# Antibody Fv design against a Bacteroidales DUF5606 domain-containing protein

The target is a DUF5606 domain-containing protein from a Bacteroidales bacterium.

Target sequence: MDLKSILTISGKSGLFQVVSQNKERVIVESLLDKTRLPIYGSHRVSSLADIFIFTETEEKPLKDVLNKIFEIENGNQCIDPKSTDGALREYMGKIVPDYDRSRVYVSDMKKLFSWYNSLLNNDILPIKEEEEGKNNTEDNENTPLE

Starting Fv, numbered sequentially along each chain: VH: EVQLQESGPSLVKPSQTLSLTCSVTGDSSSVNEWSWIRKFPGNKLEYMGYITYRGGTRYHPSLKSRISITRDTSKNQHYLQLSSVTTEDTATYYCANDLLDYWGEGTLVTVSA VL: DIVLTQSPATLSVTPGDSVSLSCRASQSVFFFLHWYQQKSHESPRLLIKYVFFRESGIPSRFSGSGSGTDFTLSINSVETEDFGMYFCQQSGGRIPTFGGGTKLEIK

Here is the predicted structure of the unmutated complex.
């Protein structure tokens, strides 16, 4: 499962998963309540695949952060997004130690953790890595050390 | 609706820094990111990068060492700087909103000795 | 980067012809594919967003189709004002990219 088919829609709560696409429409399903709706041209739609977290050096893709939370929590729920600001910042520091403290706000953390729990509850985590090209020309034959 | 207008010099010498301003008028309250795009001779478009309303930036990898996008929210302006230009940077430069549905008129910048 | 390959590079037609312009992505962009028209001395104009949806003011002779990696812009009964450049653009990757364009010209 990748994040390209997991969407936010401006003005609507929660995450949406694309469930069908044809010549005339895209149908999405809310991860909150399982209701389905068509996407219209008036919607402003974003893919979670386009999201990154600022760090002190480079931007970290959202999928890597989500998978890190999944690893640390052993596949369980993460911190409650309604926790205190201090608790959210401390937790964020465990997940992304070098997150950019001047550009990543608590509101972003609440959104991230809410998304994690929603994706977990819908069996979308962990996010699988895309396959690399073929690399069958390996030289992993056991060469004896001299 | 939002309106955008590019401004800046039309001629820049090689090795100098190209500096452009995008002035934004109209209702921009729903825009999350401001973009710069350029069109080369031969009709090729290159997305250069964006700046978010919080000041975060993302740049085309080929430009990352030379590009800077900044903003002044009090003036409703955002700025492009491209350092160490060569003749290959000759292009028409556009600013646009995040969905790329509102574009400025574009400004031709020629890099020539 | 996601590379968008447009074909043909040039399409010569007579007004009234119906045409299809192709855009192929190097990896899936899902439905985050958009089409632009650019006439001489003008800024790009968004025609179609999210594969299918015409922008306000775009004539119904323009339509889009496709998914994933293969997309088509169709113009039913080309009119003289339609001649110009057409670009596809993806927003499904880390950074937006544009196709190389198709020039629609009078035969």
């Amino acid at each position: 499962m990748d994040l390209k088919s997991i969407l936010t829609i401006s003005g609507k709560s929660g995450l949406f998963q694309v469930v069908s696409q044809n010549k005339e429409r895209v149908i999405v399903e809310s991860l909150l309540d399982k209701t389905r709706l068509p996407i219209y041209g008036s919607h402003r739609v974003s893919s979670l695949a386009d999201i990154f977290i600022f760090t002190e050096t480079e931007e970290k893709p959202l999928k890597d952060v989500l998978n890190k939370i999944f690893e640390i929590e052993n596949g369980n729920q993460c911190i409650d997004p309604k926790s205190t600001d201090g608790a959210l910042r401390e937790y964020m520091g465990k997940i992304v130690p070098d997150y950019d403290r001047s550009r990543v706000y608590v509101s972003d953390m609440k959104k991230l953790f809410s998304w994690y729990n929603s994706l977990l509850n819908n069996d979308i985590l962990p996010i699988k890595e895309e396959e690399e090209g073929k690399n069958n020309t390996e030289d992993n034959e056991n060469t004896p050390l001299e | 609706e939002v309106q955008l207008q590019e401004s800046g010099p039309s001629l820049v010498k090689p090795s100098q820094t190209l500096s452009l301003t995008c002035s934004v008028t109209g209702d921009s309250s729903s825009v999350n990111e401001w973009s710069w795009i350029r069109k080369f001779p031969g009709n090729k478009l290159e997305y250069m990068g964006y700046i978010t309303y919080r000041g975060g930036t993302r740049y085309h990898p080929s430009l990352k060492s030379r590009i800077s996008i900044t903003r002044d929210t009090s003036k409703n302006q955002h700025y492009l700087q491209l350092s160490s230009v060569t003749t290959e940077d000759t292009a028409t430069y556009y600013c646009a909103n995040d969905l790329l549905d509102y574009w400025g008129e574009g400004t031709l910048v020629t890099v020539s000795a | 980067d996601i590379v968008l390959t447009q074909s043909p590079a040039t399409l010569s037609v007579t007004p009234g012809d119906s045409v299809s312009l192709s855009c192929r992505a190097s990896q899936s962009v899902f439905f985050f594919l958009h089409w632009y028209q650019q006439k001489s001395h003008e800024s790009p104009r968004l025609l179609i967003k999210y594969v299918f949806f015409r922008e306000s003011g775009i004539p119904s002779r323009f339509s889009g189709s496709g998914s994933g990696t293969d997309f088509t812009l169709s113009i039913n009964s080309v009119e003289t004002e339609d001649f110009g450049m057409y670009f596809c653009q993806q927003s499904g990757g880390r950074i937006p990219t544009f196709g190389g364009g198709t020039k629609l010209e009078i035969k």

All structures and effects on binding are a prediction model's plausible estimates, and none has been measured.

1. Light F52P, in CDR-L2, makes computed binding go down sharply. In the parent sequence, light Phe52 rests against target Lys23, whereas the candidate cannot be placed on the target with confidence. Proline removes the aromatic ring and restricts the backbone, and either change could be responsible. The substitution is dropped.

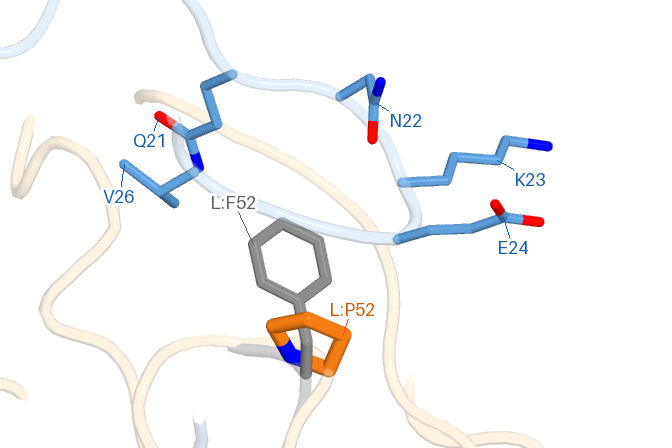
Light F52P near target Gln21, Lys23 and Glu24, with the old side chain in gray, the new one in orange and target residues in blue. Here and below, any dashes link polar atoms that lie close in one sampled model; a bond that most other predictions lack is treated as absent in the text.

2. Light F31V, in CDR-L1, is computed to be strongly unfavorable. Light Phe31 covers a hydrophobic patch formed by target Leu7, Val26 and Val45, and with valine no reliable complex emerges. Valine is also nonpolar but is probably too short to span this patch, so phenylalanine stays.

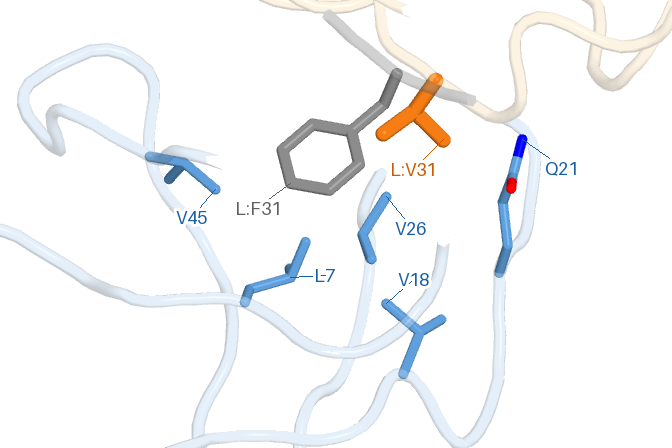
Light F31V with target Leu7, Val26 and Val45.

3. With heavy R58K, in CDR-H2, the candidate is predicted to bind more weakly. Heavy Arg58 lies against target Phe52 and forms a salt bridge with target Glu59, while the lysine version has an uncertain binding mode. Since lysine keeps the charge, arginine's reach and flat guanidinium group, well suited to an aromatic neighbor, may be what matters. Arginine is retained.

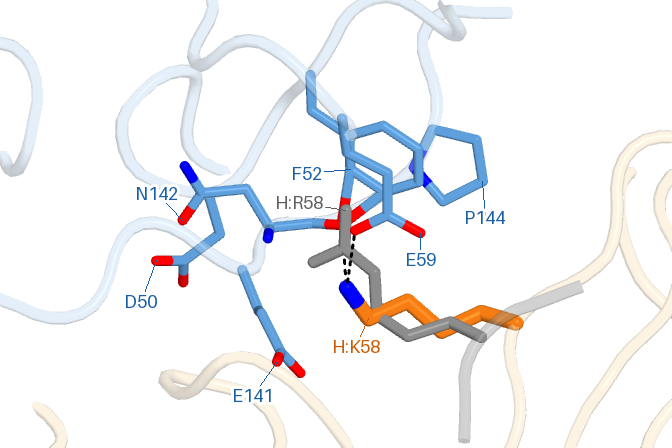
Heavy R58K with target Asp50, Phe52 and Glu59.

4. Heavy L99D (CDR-H3), light Q27E (CDR-L1) and light R94Y (CDR-L3) together leave computed binding about the same. Light Glu27 turns a faint contact with target Lys4 into a salt bridge, but sits near the like charge of target Glu132. Light Tyr94 meets target Phe52, where arginine only grazed target Pro61. Heavy Asp99 gives up most of leucine's contact with target Arg44, and light Lys49 loses its hold on target Gly41. Gains and losses plausibly cancel, and none of the substitutions is kept.

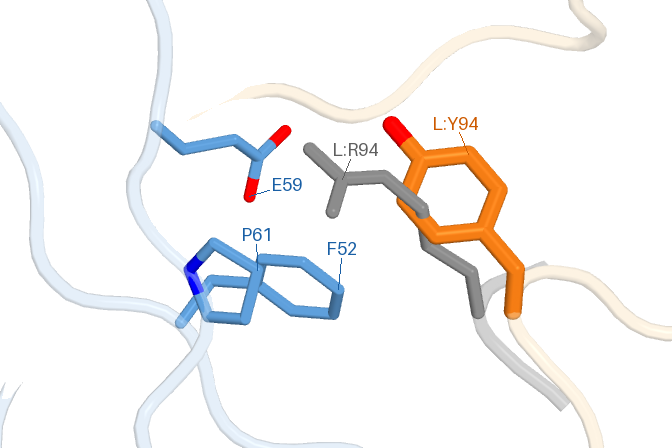
Light R94Y with target Phe52, Glu59 and Pro61.

5. Combining heavy R58L (CDR-H2) with light S28W and F30W (CDR-L1) sends computed binding far down. Leucine cannot reproduce the salt bridge from heavy Arg58 to target Glu59. The tryptophans may crowd the area where light Ser28 makes a backbone hydrogen bond with target Lys4 and light Phe30 touches target Ser5 and Val18. The candidate has no dependable pose, the effects cannot be separated, and the parent sequence stands.

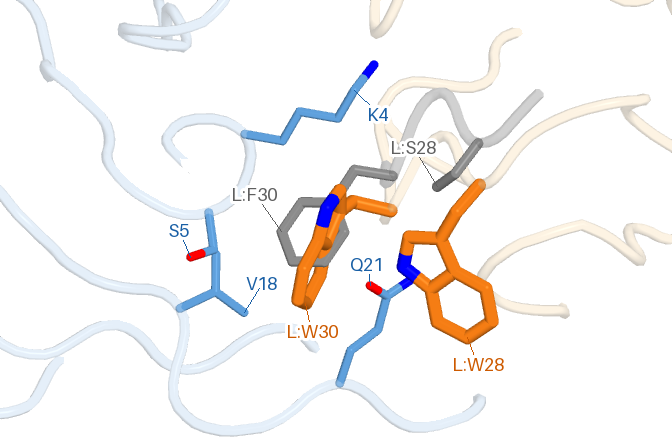
Light F30W and S28W with target Lys4, Ser5, Val18 and Gln21.

6. The candidate carrying heavy S30L (CDR-H1), light F53L (CDR-L2) and light G93Y (CDR-L3) is predicted to bind much more weakly and is discarded. Its placement on the target is unresolved. In the parent sequence, heavy Ser30 and light Gly93 only skim target Arg44 and Asp50, respectively, while light Phe53 lies across target Ile39, Tyr40 and Gly41. Losing that broad ring is a likely cost, although the added bulk elsewhere may contribute.

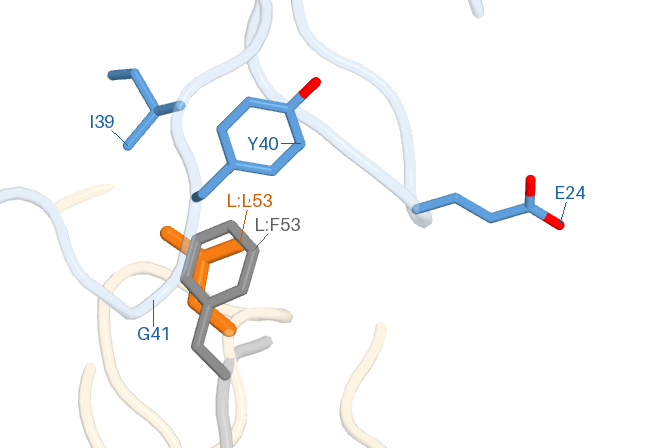
Light F53L with target Ile39, Tyr40 and Gly41.

7. With light F30L, in CDR-L1, computed binding goes up. Phenylalanine contacts target Ser5 and Val18, whereas leucine settles against target Lys4 and Ser5. A smaller, more adaptable nonpolar side chain may fit better beside the hydrocarbon stem of the lysine. This candidate becomes the parent sequence.

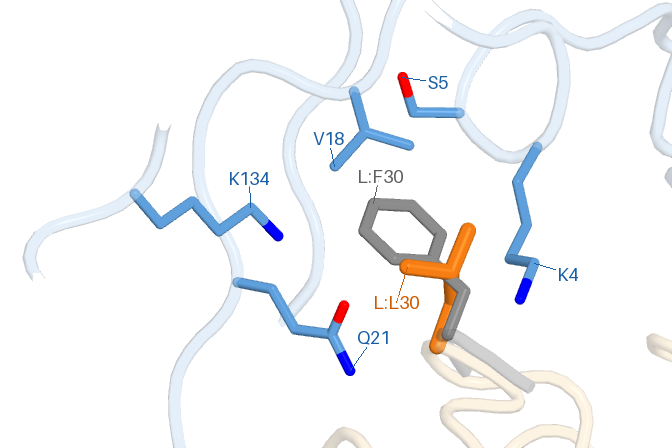
Light F30L with target Lys4, Ser5 and Val18.

8. Heavy N32P (CDR-H1), light L30N (CDR-L1) and light G92R (CDR-L3) are jointly computed to be very unfavorable. In the parent sequence, heavy Asn32 touches target Arg44, light Leu30 sits against target Lys4 and Ser5, and light Gly92 hardly reaches target Asp50. The candidate yields no convincing complex. A distorted loop, lost nonpolar packing or a positive charge near target Lys4 could each explain this, and all three substitutions are dropped.

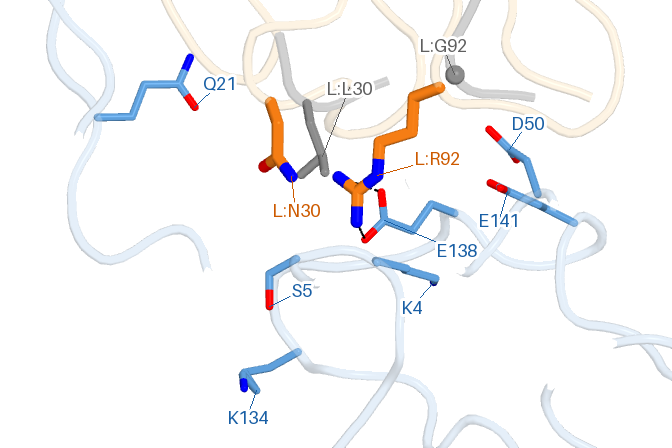
Light L30N and G92R with target Lys4, Ser5 and Asp50.

9. With heavy G56F (CDR-H2), heavy L99Q (CDR-H3) and light G93I (CDR-L3), the Fv is predicted to bind more tightly. Heavy Phe56 packs against target Phe54 and Arg103, both natural partners for an aromatic ring, where glycine offered almost nothing. Heavy Gln99 engages target Arg44 more fully than leucine does in the parent sequence, while light Ile93 only brushes target Lys4 and Asp50. The new ring is an appealing explanation, but no candidate tests it alone. All three substitutions are carried forward.

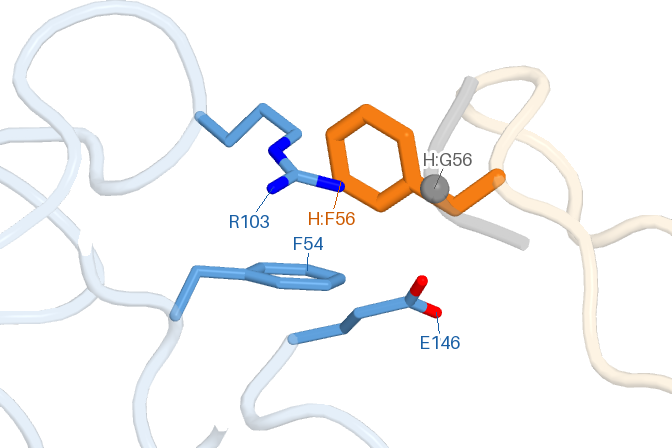
Heavy G56F with target Phe54, Arg103 and Glu146.

10. Light F32W, in CDR-L1, makes computed binding go down steeply. Light Phe32 fits against target Leu7, Val45, Ser46 and Ser47. Tryptophan loses target Ser46 but adds a hydrogen bond to the backbone of target Val45, and some heavy-chain contacts with the target's C-terminal tail disappear. These modest changes do not readily explain so large a drop, though the site may be too snug for the bigger ring. Phenylalanine stays.

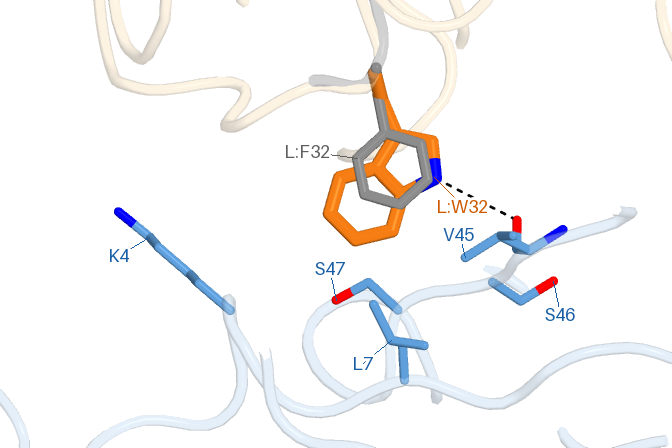
Light F32W with target Leu7, Val45, Ser46 and Ser47.

11. Heavy N32D, in CDR-H1, is computed to be roughly neutral. Heavy Asn32 has no persistent contact in the current parent sequence, and aspartate gains a salt bridge with target Arg44. Meanwhile, heavy Tyr53 and Arg58 lose their packing against target Glu146 and Asn140, respectively. Those losses, or the cost of stripping water from the charges, may offset the bridge. The substitution is not adopted.

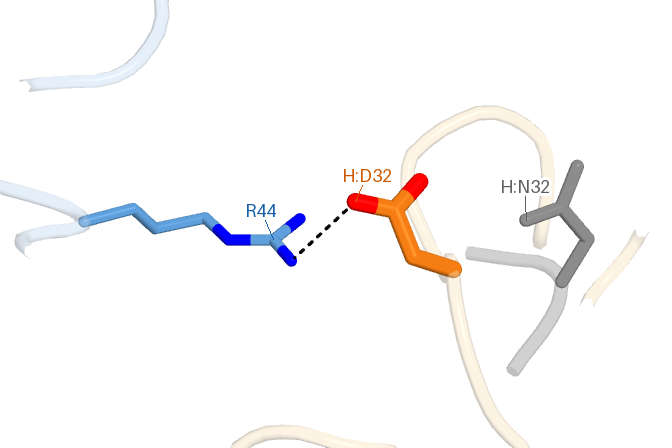
Heavy N32D beside target Arg44, with the old binder superimposed on the new pose.

12. Heavy D101E, in CDR-H3, leaves computed binding essentially unchanged. Neither acid makes lasting contact with the target, which probably explains the indifference. Heavy Thr52 and Tyr53 lose contacts with target Glu146 at no evident cost, and the parent sequence is retained.

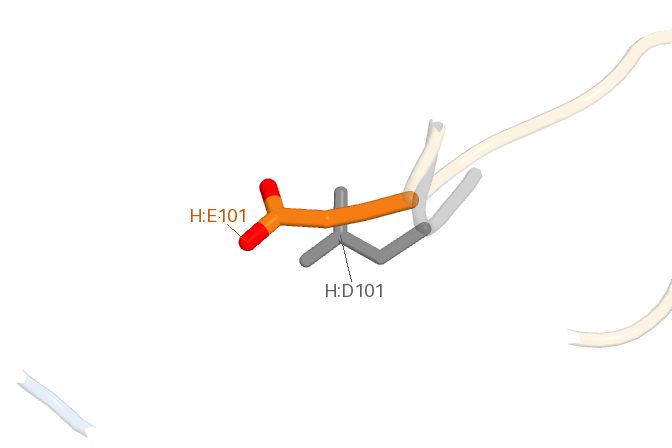
Heavy D101E, with no target residue near enough to be drawn.

13. Heavy Y53R (CDR-H2), heavy D98S (CDR-H3) and light G92K (CDR-L3) give a candidate predicted to bind far more weakly. Heavy Tyr53's packing against target Glu146 and heavy Asp98's salt bridge with target Arg44 both vanish, and their replacements find no stable partner. Light Lys92, like glycine, makes only glancing contacts, now including the similarly charged target Lys4. The lost salt bridge is a plausible cause, but it is not tested separately. The set is discarded.

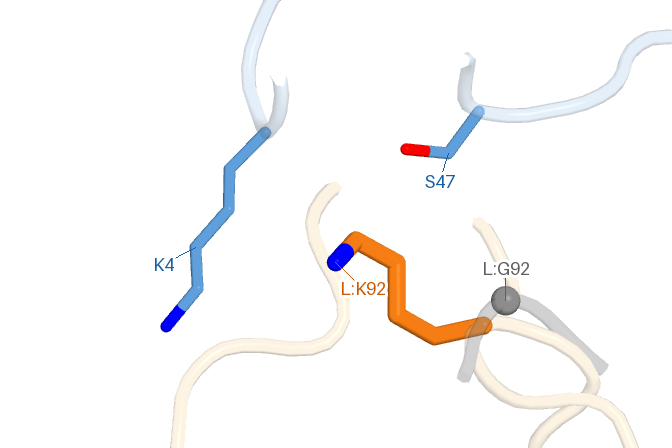
Light G92K with target Lys4 and Ser47.

14. Light G92L, in CDR-L3, is computed to be favorable. Glycine scarcely reaches target Ser47 and Asp50, whereas leucine packs against target Lys4. Nearby, light Ser28 regains its backbone hydrogen bond with that lysine, and light Leu30 its contact with target Ser5. An uncharged side chain probably helps hold this target segment without repelling the lysine. The substitution joins the parent sequence.

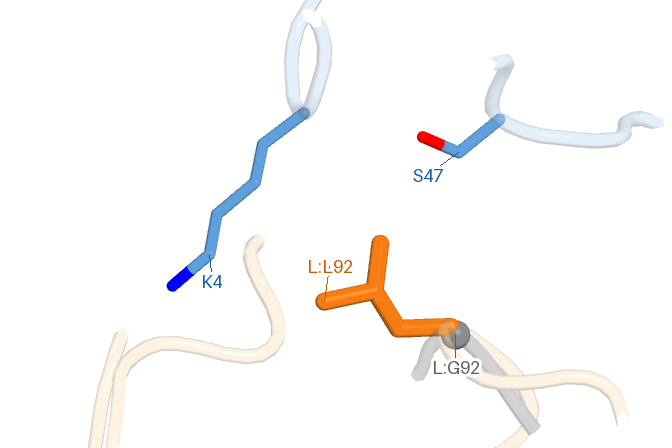
Light G92L with target Lys4 and Ser47.

15. Heavy D101E, in CDR-H3 of the updated parent sequence, makes no appreciable difference to computed binding. Neither side chain engages the target consistently. Heavy Thr52 gains contacts with target Glu146, the reverse of candidate 12, which suggests that these tail contacts come and go with little consequence. Aspartate stays.

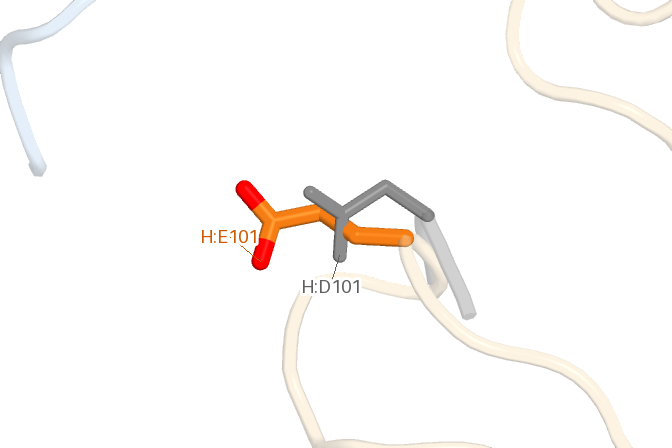
Heavy D101E, with no target residue within drawing range.

The best design overall is candidate 14, which carries heavy G56F and L99Q with light F30L, G92L and G93I. It has a confidently modelled interface and is predicted to bind much more tightly than the starting Fv.

Final Fv: VH: EVQLQESGPSLVKPSQTLSLTCSVTGDSSSVNEWSWIRKFPGNKLEYMGYITYRGFTRYHPSLKSRISITRDTSKNQHYLQLSSVTTEDTATYYCANDQLDYWGEGTLVTVSA VL: DIVLTQSPATLSVTPGDSVSLSCRASQSVLFFLHWYQQKSHESPRLLIKYVFFRESGIPSRFSGSGSGTDFTLSINSVETEDFGMYFCQQSLIRIPTFGGGTKLEIK

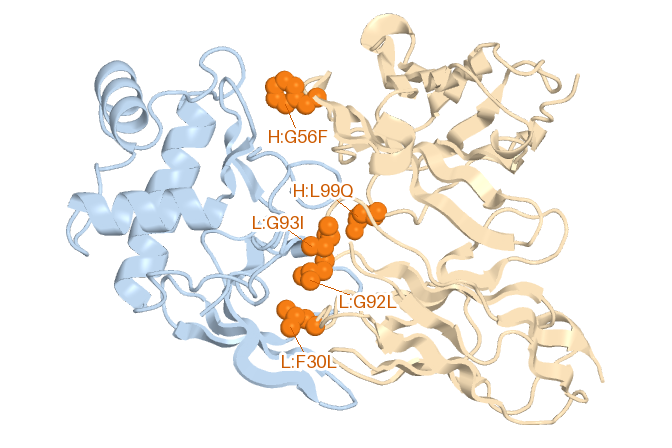
The whole final complex, with the target in pale blue, the binder in pale orange and the side chains that differ from the start as orange spheres.

Against this target, the predictions favor an aromatic light-chain surface. Light Phe31 and Phe32 cover the patch around target Leu7 and Val45, light Phe52 lies by target Lys23, and light Phe53 spans target Ile39 to Gly41, while light Tyr50 hydrogen bonds to the target backbone. Around target Lys4, they favor medium-sized nonpolar side chains, with leucine at light 30 and at light 92 each supported by a single substitution.

On the heavy chain, the predictions favor Arg58 against target Phe52 and Glu59. The best model also keeps salt bridges from heavy Arg54 to target Asp108 and from heavy Asp98 to target Arg44. Heavy Phe56, heavy Gln99 and light Ile93 add packing, but are supported only as a group.

The predictions argue against shrinking light Phe31, enlarging light Phe32, placing proline at light 52 or replacing heavy Arg58, even with lysine. Positive charge at light 92 and tryptophan or asparagine at light 30 are also suspect, although each appears only in combinations. Extra salt bridges to target Lys4 or Arg44 bring no net computed gain in the candidates that form them.